# Designing a nanobody against ribosomal protein mL53

The target is large ribosomal subunit protein mL53, from Eutheria.

Target sequence: MAAALARLGLLSVKQIRVQFCPFEKHVESTRTFLQAVSSEKVRSTNLNCSVIADVRHDGSEPCVDVLFGDGHRLLMRGAHLTAQEMLSAFASHIQARSSESEDKPDAGTGTKRR

Starting nanobody, numbered sequentially rather than by an antibody scheme: QVQLQESGGGLVQPGGSLRLSCAASGSLSNLLAMGWYRQPPGKQREWVATIDTYGRLQYADSVKGRFAISRDNAKNTVYLQMNDLKPEDTAVYYCNAVDIPPDSWGQGTQVTVSS

The predicted pose of the binder on its target:
């Protein structure tokens, strides 16, 4: 999954904040998500993307909060999601933004030829 | 893996001070936070203090103003300075490292506060 993120790249992503209380239940998937987005291959695709590990001790639920460059936010509550589910949702939101900004055969402007 | 070695526990009178140390070794590049938990006799483990990679310090309400957590990055060591100790601070104190791989724990050091 991290390799798929490295291929997509994080250019559309402004900030990823990963929040968890260590030693609470249901935090493993959120911590695995943090591991994937913190890898050097993924981070190198956008050195301006902020990845923040917000370690809490207040009993709050694990959460991933993604801010995209267009202002959209993706909030994932990790208590009931697998790491794969969260990574897939994140990748889909990146792809939607890449597809929207690229020339698509059916919706694009500026295709190679007229 | 991160390995943790605690030291500095002991017996102290009420109002006294101790400094706990926790030396970290191993694969430290993904370390997010280090901190201290304690387990009082017959009670569940409770959080005491944490210092994260951004230098943010967090304390349980029961120790604010009396305990201070600090880090020496050159030695990869975290300290817990415990002042104005009270009998209710009696516990086994555990060092903990929050890491991108699963967490690491020390074996614990006993702190006993009694007359």
């Amino acid at each position: 999954m991290a390799a798929a993120l490295a291929r997509l790249g994080l250019l559309s992503v402004k900030q990823i904040r990963v929040q968890f209380c260590p030693f609470e239940k249901h935090v493993e998937s959120t911590r695995t998500f943090l591991q994937a987005v913190s890898s050097e291959k993924v981070r190198s695709t956008n050195l301006n993307c902020s990845v923040i590990a917000d370690v809490r001790h207040d009993g709050s639920e694990p959460c991933v909060d993604v801010l995209f460059g267009d202002g959209h936010r993706l909030l994932m509550r990790g208590a009931h999601l697998t790491a794969q589910e969260m990574l897939s949702a994140f990748a889909s939101h990146i792809q939607a933004r890449s597809s929207e900004s690229e020339d698509k055969p059916d919706a694009g402007t500026g295709t190679k030829r007229r | 893996q991160v390995q943790l070695q605690e030291s500095g526990g002991g017996l102290v009178q009420p109002g006294g001070s101790l400094r706990l140390s926790c030396a970290a070794s191993g694969s430290l590049s993904n370390l997010l936070a280090m901190g201290w938990y304690r387990q009082p006799p017959g009670k569940q483990r409770e959080w005491v203090a944490t210092i994260d990679t951004y230098g943010r310090l967090q304390y349980a309400d029961s120790v604010k103003g009396r305990f201070a957590i600090s880090r020496d990055n050159a030695k990869n060591t975290v300290y817990l300075q415990m002042n104005d100790l009270k009998p209710e601070d009696t516990a086994v104190y555990y060092c903990n490292a929050v890491d991108i791989p699963p967490d690491s724990w020390g074996q614990g050091t006993q702190v006993t506060v009694s007359s």

Every structure and outcome here comes from computed models of the complex, and none was measured.

## Round 1: L32→K and Y54→R

With L32→K in CDR1 and Y54→R in CDR2, the nanobody is predicted to bind more weakly than the starting design. L32 packs against the target's A53, and Y54 against its I52. Long, positive side chains are probably poor partners for that nonpolar stretch, but the variant has no reliable pose to inspect.

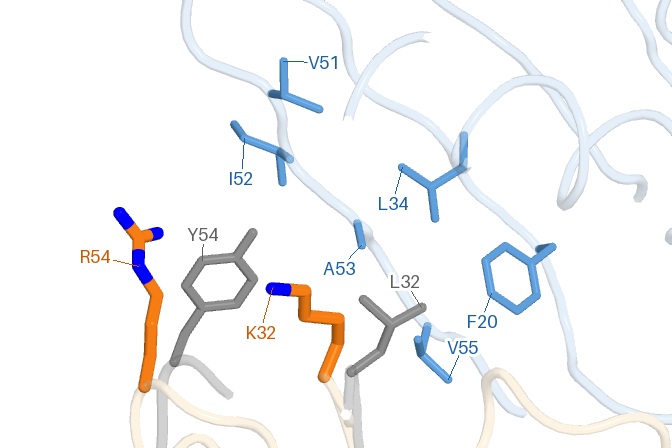
L32→K and Y54→R (old side chains gray, new orange) overlaid on the earlier pose, with target residues in blue, including I52 and A53. Only one of the repeated predictions is pictured each time, with dashes for its possible hydrogen bonds; the text goes by what most predictions agree on, which may be fewer bonds.

## Round 2: R56→H

R56→H in CDR2 is expected to reduce affinity. The arginine forms a salt bridge with the target's D54 and a hydrogen bond to the backbone of its V55. Histidine is shorter and mostly neutral, so it plausibly lacks the reach and charge for this job, although the variant's placement is uncertain.

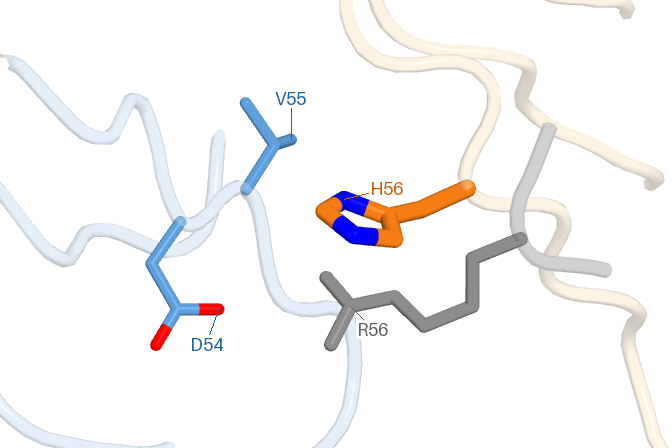
R56→H beside target D54 and V55.

## Round 3: N96→M and I100→Q

Together, N96→M and I100→Q in CDR3 are predicted to boost binding greatly. Like the asparagine, M96 lies against the target's F23, and its flexible, nonpolar chain may suit the ring better. I100 rests on the target's helix at L34, Q35 and S38, whereas Q100 only grazes L34 and Q35, so contacts offer no reason for a gain there. The credit belongs to the pair, and both are carried forward.

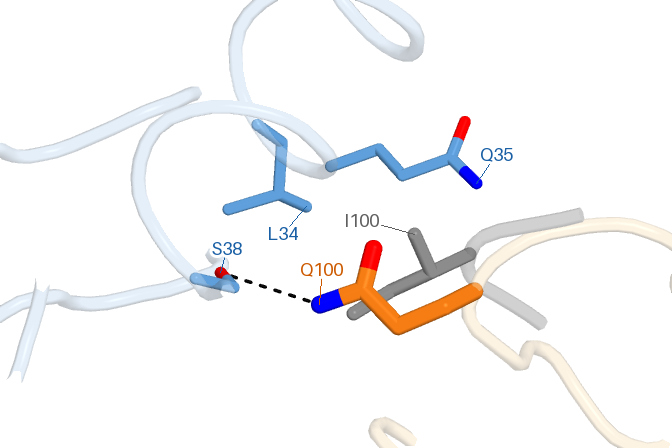
I100→Q beside target L34, Q35 and S38.

## Round 4: D103→L

D103→L in CDR3 is expected to hurt badly compared with the best design so far. The aspartate sits against the target's F23 and makes a salt bridge with its R31. Leucine is similar in shape but offers the arginine no polar partner, which may be why no convincing complex emerges.

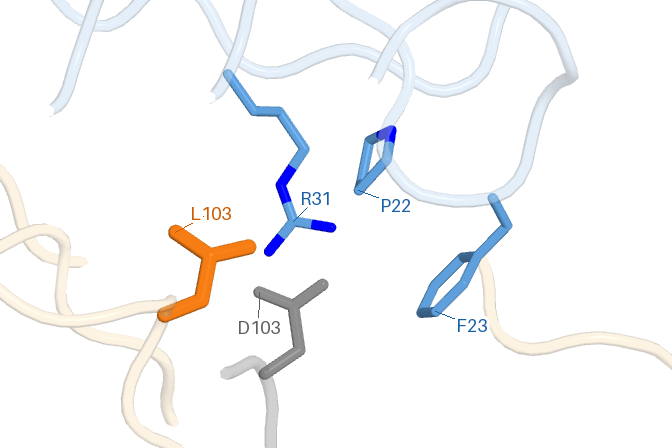
D103→L with target P22, F23 and R31.

## Round 5: T50→S and M96→L

T50→S in CDR2, combined with M96→L, is predicted to diminish binding. S50 still packs on and hydrogen-bonds to the target's H57, L96 still meets its F23, and the binder's P101 gains contact with target R31. The contacts therefore don't explain the loss. Serine's missing methyl or leucine's branching might make the fit less snug.

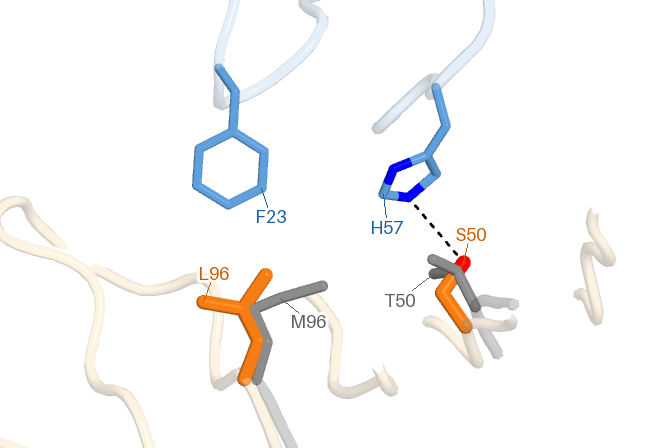
T50→S and M96→L with target F23 and H57.

## Round 6: V98→A and D103→E

The variant carrying V98→A and D103→E in CDR3 is predicted to bind much more weakly. V98 nestles among the target's F20, P22 and V55, a hydrophobic patch that alanine would cover less fully. Glutamate keeps the charge that pairs with target R31 but holds it farther out. Either could be responsible, and the pose is too uncertain to tell.

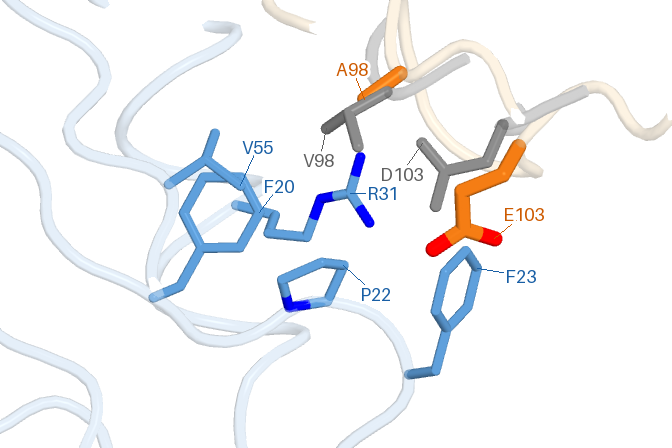
V98→A and D103→E overlaid on the earlier pose, near target F20, P22, F23, R31 and V55.

## Round 7: L32→M and Q58→A

L32→M, paired with Q58→A in CDR2, is expected to reduce affinity sharply. L32 now packs against target F20 as well as A53, while Q58 hydrogen-bonds to the backbone of target V55. Alanine cannot make that bond, and methionine, though still nonpolar, has a different shape. With no dependable pose, the blame stays shared.

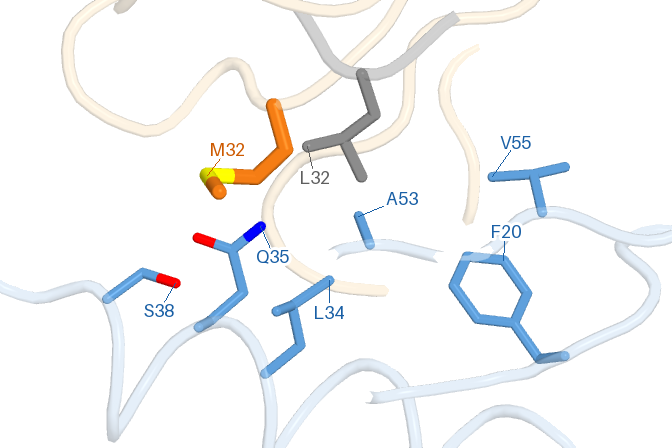
L32→M among target residues including F20, A53 and V55.

## Round 8: R56→S and D103→E

Making R56→S and D103→E together is predicted to diminish binding severely. The binder's R56 pairs with target D54, and its D103 with target R31. Serine gives up the first salt bridge, and the longer glutamate may misalign the second. The complex is again poorly defined, and since E103 has not been tested alone, its share is unknown.

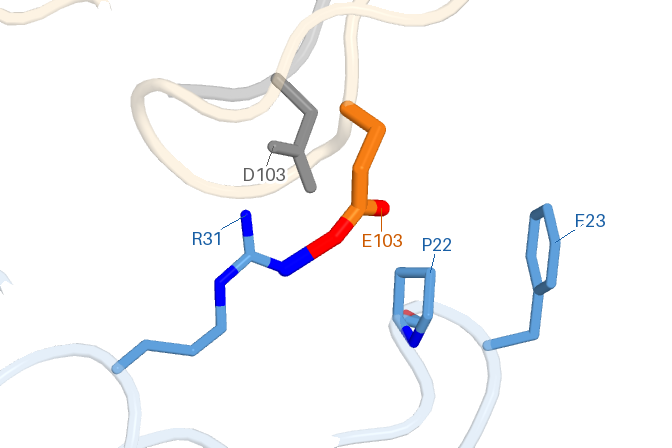
D103→E with target P22, F23 and R31.

## Round 9: P102→G

With P102→G in CDR3, the nanobody is predicted to bind more tightly. Neither residue keeps a steady contact with the target, so the effect is presumably indirect. Replacing a rigid proline with glycine may let the loop settle more comfortably against the target. G102 joins the best design so far.

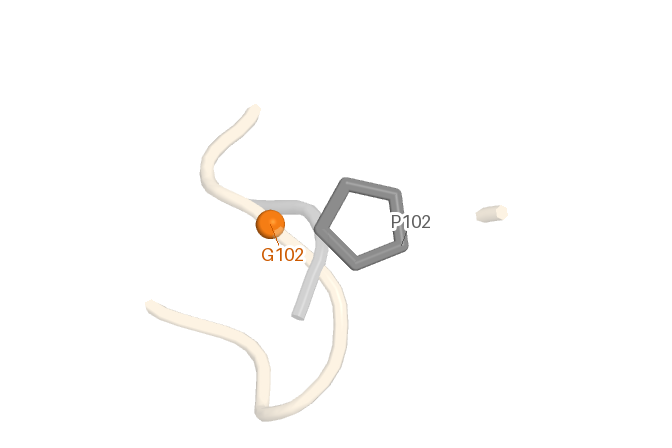
P102→G, with no target residue near enough to be drawn.

## Round 10: Q100→E and D103→L

Q100→E with D103→L is expected to hurt a great deal. Q100 at this stage lies against target L34 and Q35, where glutamate would put a charge next to a nonpolar side chain. The variant has no trustworthy pose, and removing the polar partner of target R31 was already very costly in round 4, so little can be concluded about E100.

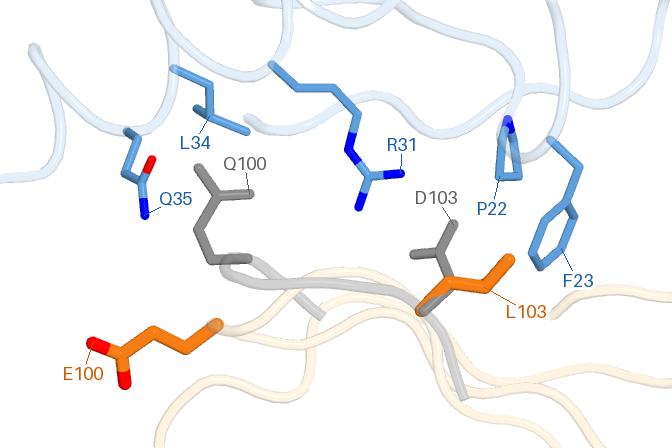
Q100→E and D103→L overlaid on the earlier pose, near target P22, F23, R31, L34 and Q35.

## Round 11: Y54→Q and D103→N

The pair Y54→Q and D103→N is predicted to diminish binding. Y54 packs on target I52 and hydrogen-bonds to the backbone of target A53, but Q54 makes no lasting contact. N103 trades the salt bridge to target R31 for a hydrogen bond, stays against target F23, and adds packing on target P22 and a bond to its backbone. The backbone of the binder's G102 also bonds to R31. Since position 103 stays well engaged, the lost tyrosine is the likelier cost.

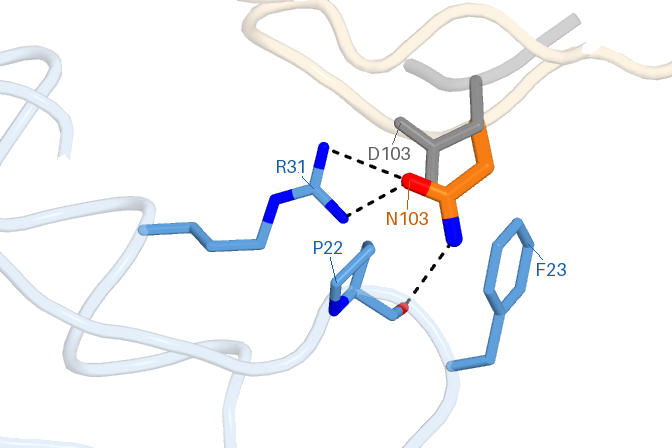
D103→N with target P22, F23 and R31.

## Round 12: Y54→P and P101→Y

Y54→P, together with P101→Y in CDR3, is expected to enhance affinity. P54 gives up the tyrosine's hold on target I52 and A53, and the binder's W47 loses its hydrogen bond to target H57. However, Y101 packs against target Q35, which the proline only brushed. The backbone of Q100 now bonds to Q35 too, and D103 adds packing on target P22 and a bond to the backbone of target F23. A better-seated CDR3 seems to outweigh the losses, and both changes are kept.

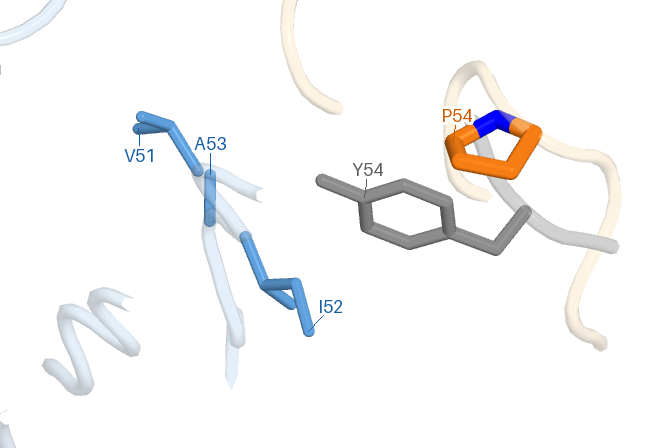
Y54→P beside target V51, I52 and A53.

## Round 13: D103→N

On its own, D103→N is predicted to leave binding about the same. Asparagine still packs on target P22 and F23, shifts the backbone hydrogen bond from F23 to P22, and meets target R31 with a hydrogen bond instead of a salt bridge. The position seems to need a short, polar side chain more than a charge. The best design so far retains D103.

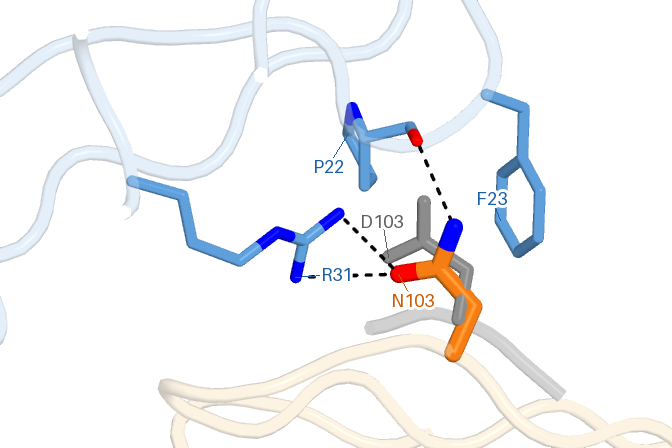
D103→N next to target P22, F23 and R31.

## Round 14: L32→S and D103→N

When L32→S accompanies D103→N, the nanobody is predicted to bind far more weakly. Leucine's packing on target F20 and A53 gives way to glancing contacts with target L34, A53 and V55. N103 stays on target P22 and F23 but loses its hydrogen bonds, and new packing of Q100 on target L34 and Q35 does not compensate. Because N103 alone was neutral, the small, polar serine is the probable cause.

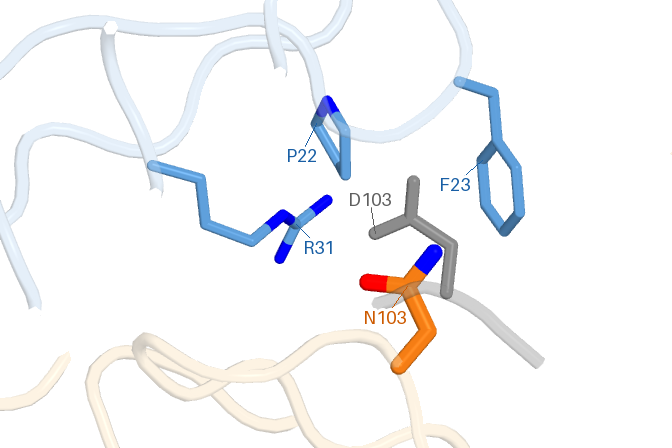
D103→N beside target P22, F23 and R31.

## Round 15: Q58→R and G102→A

Q58→R with G102→A is expected to make no real difference to affinity. R58 keeps the bond to the backbone of target V55 and adds a salt bridge with target D54, but it also comes close to the target's own positive R56. Attraction and repulsion may cancel. A102, like the glycine, only skims target R31. Neither change is adopted.

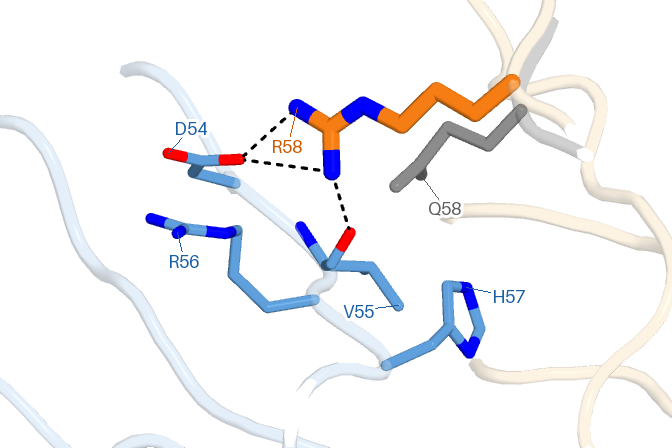
Q58→R with target D54, V55, R56 and H57.

## Round 16: Q100→I and Y101→P

Restoring the starting residues through Q100→I and Y101→P is expected to hurt. I100 packs on target L34 and Q35, and its backbone bonds to target R31 where that of Q100 bonded to Q35. The binder's W47 regains its hydrogen bond to target H57. P101, though, makes only a faint contact with R31, and the loss of the tyrosine's packing on Q35 may outweigh these gains.

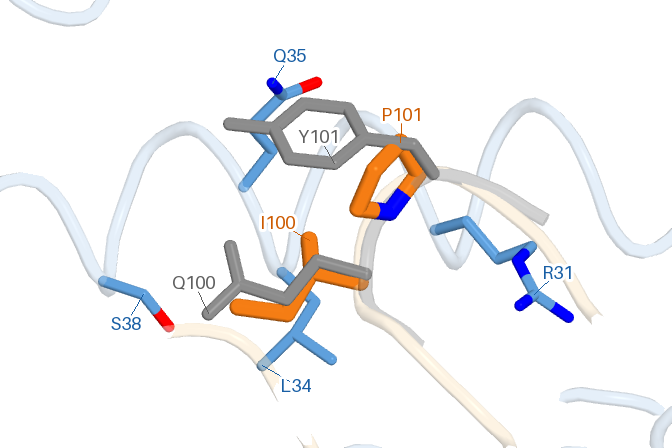
Q100→I and Y101→P with target R31, L34, Q35 and S38.

## Round 17: V98→M and Y101→S

V98→M plus Y101→S is predicted to diminish binding steeply. Methionine may be too long for the space that valine occupies among target F20, P22 and V55, while serine lacks the ring that covers target Q35. Both ideas rest on the earlier contacts, since this variant cannot be placed with confidence.

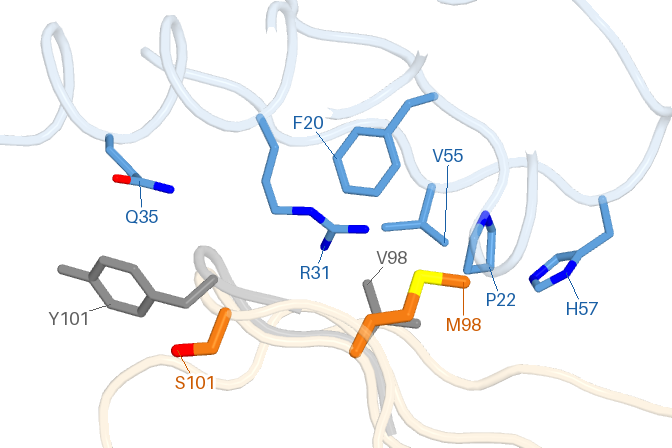
V98→M and Y101→S overlaid on the earlier pose, near target residues including F20, P22, Q35 and V55.

## Round 18: T50→A and Y101→S

With T50→A and Y101→S, the nanobody is predicted to bind more weakly. A50 still touches target H57 but has no hydroxyl to bond with it, and S101 hardly reaches target R31 and Q35. Added packing of the binder's L32 on target V55 does not make up for this. The drop is smaller than in round 17, which also had S101, hinting that M98 did harm of its own.

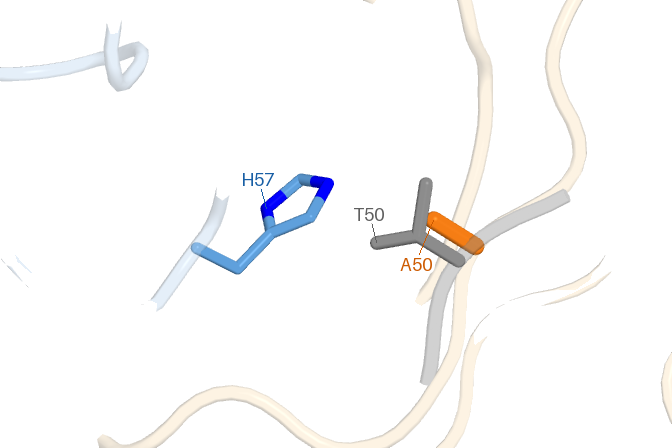
T50→A beside target H57.

## Round 19: Y101→P

By itself, Y101→P is expected to reduce affinity greatly. Proline holds no steady contact with the target, and the backbone bond from Q100 to target Q35 disappears along with the tyrosine's packing. This suggests that Y101, rather than P54, drove the gain in round 12. The same change cost less alongside I100 in round 16, so isoleucine's packing may partly cover for a missing tyrosine.

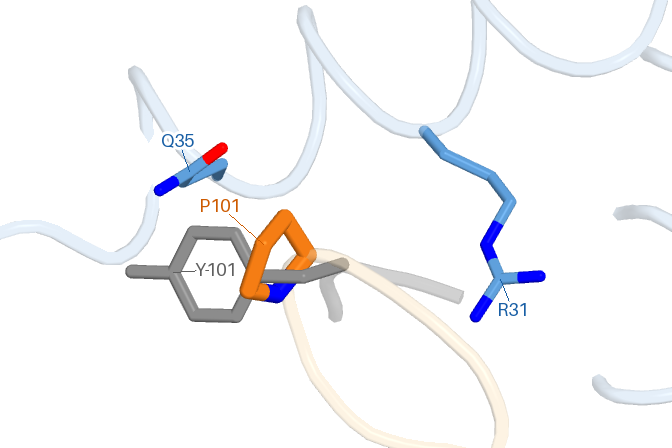
Y101→P with target R31 and Q35.

## What this target wants from a binder

The overall best is the design from round 12, which carries Y54→P, N96→M, I100→Q, P101→Y and P102→G. It has a confidently modelled interface and is predicted to bind much more tightly than the starting nanobody.

Final sequence: QVQLQESGGGLVQPGGSLRLSCAASGSLSNLLAMGWYRQPPGKQREWVATIDTPGRLQYADSVKGRFAISRDNAKNTVYLQMNDLKPEDTAVYYCMAVDQYGDSWGQGTQVTVSS

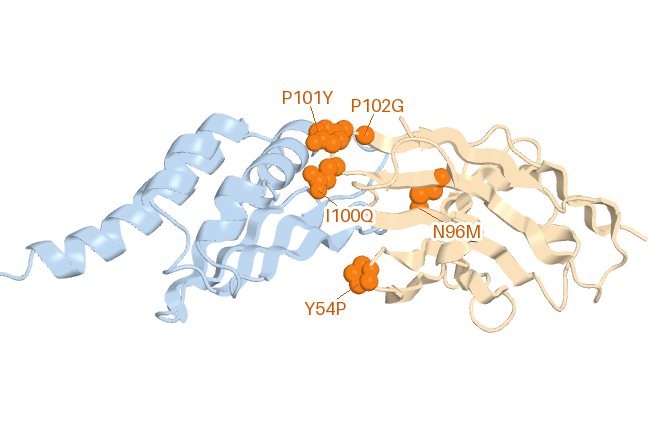
The final complex, with the target pale blue, the binder pale orange and the side chains that differ from the start as orange spheres.

The predictions favor close-fitting nonpolar side chains over the target's F20, P22, F23, A53 and V55. The binder supplies L32, A33, M96 and V98, with framework Y37 and W105 also resting on F23. Leucine at 32 and valine at 98 look worth keeping, since variants with smaller or longer residues there all fared worse, though always alongside another change.

Along the target's helix, the models favor an aromatic ring at binder position 101 against Q35, with the backbones of binder D99 and Q100 bonding to target R31 and Q35. Glycine is preferred to proline at 102, and alanine appears tolerated. Position 103 calls for a short polar partner for R31, either aspartate or asparagine. Leucine there is disfavored, and glutamate appears only in poorly performing pairs.

On the CDR2 side, the predictions favor arginine at 56 for target D54, a hydrogen-bond donor at 58 for the backbone of target V55, and threonine at 50 for target H57, which binder Y37 and W47 also contact. Position 54 can give up its contacts when Y101 is present, but proline there shows no benefit of its own. The main things to avoid are stripping these polar partners, putting a small polar residue at 32, and losing the ring at 101.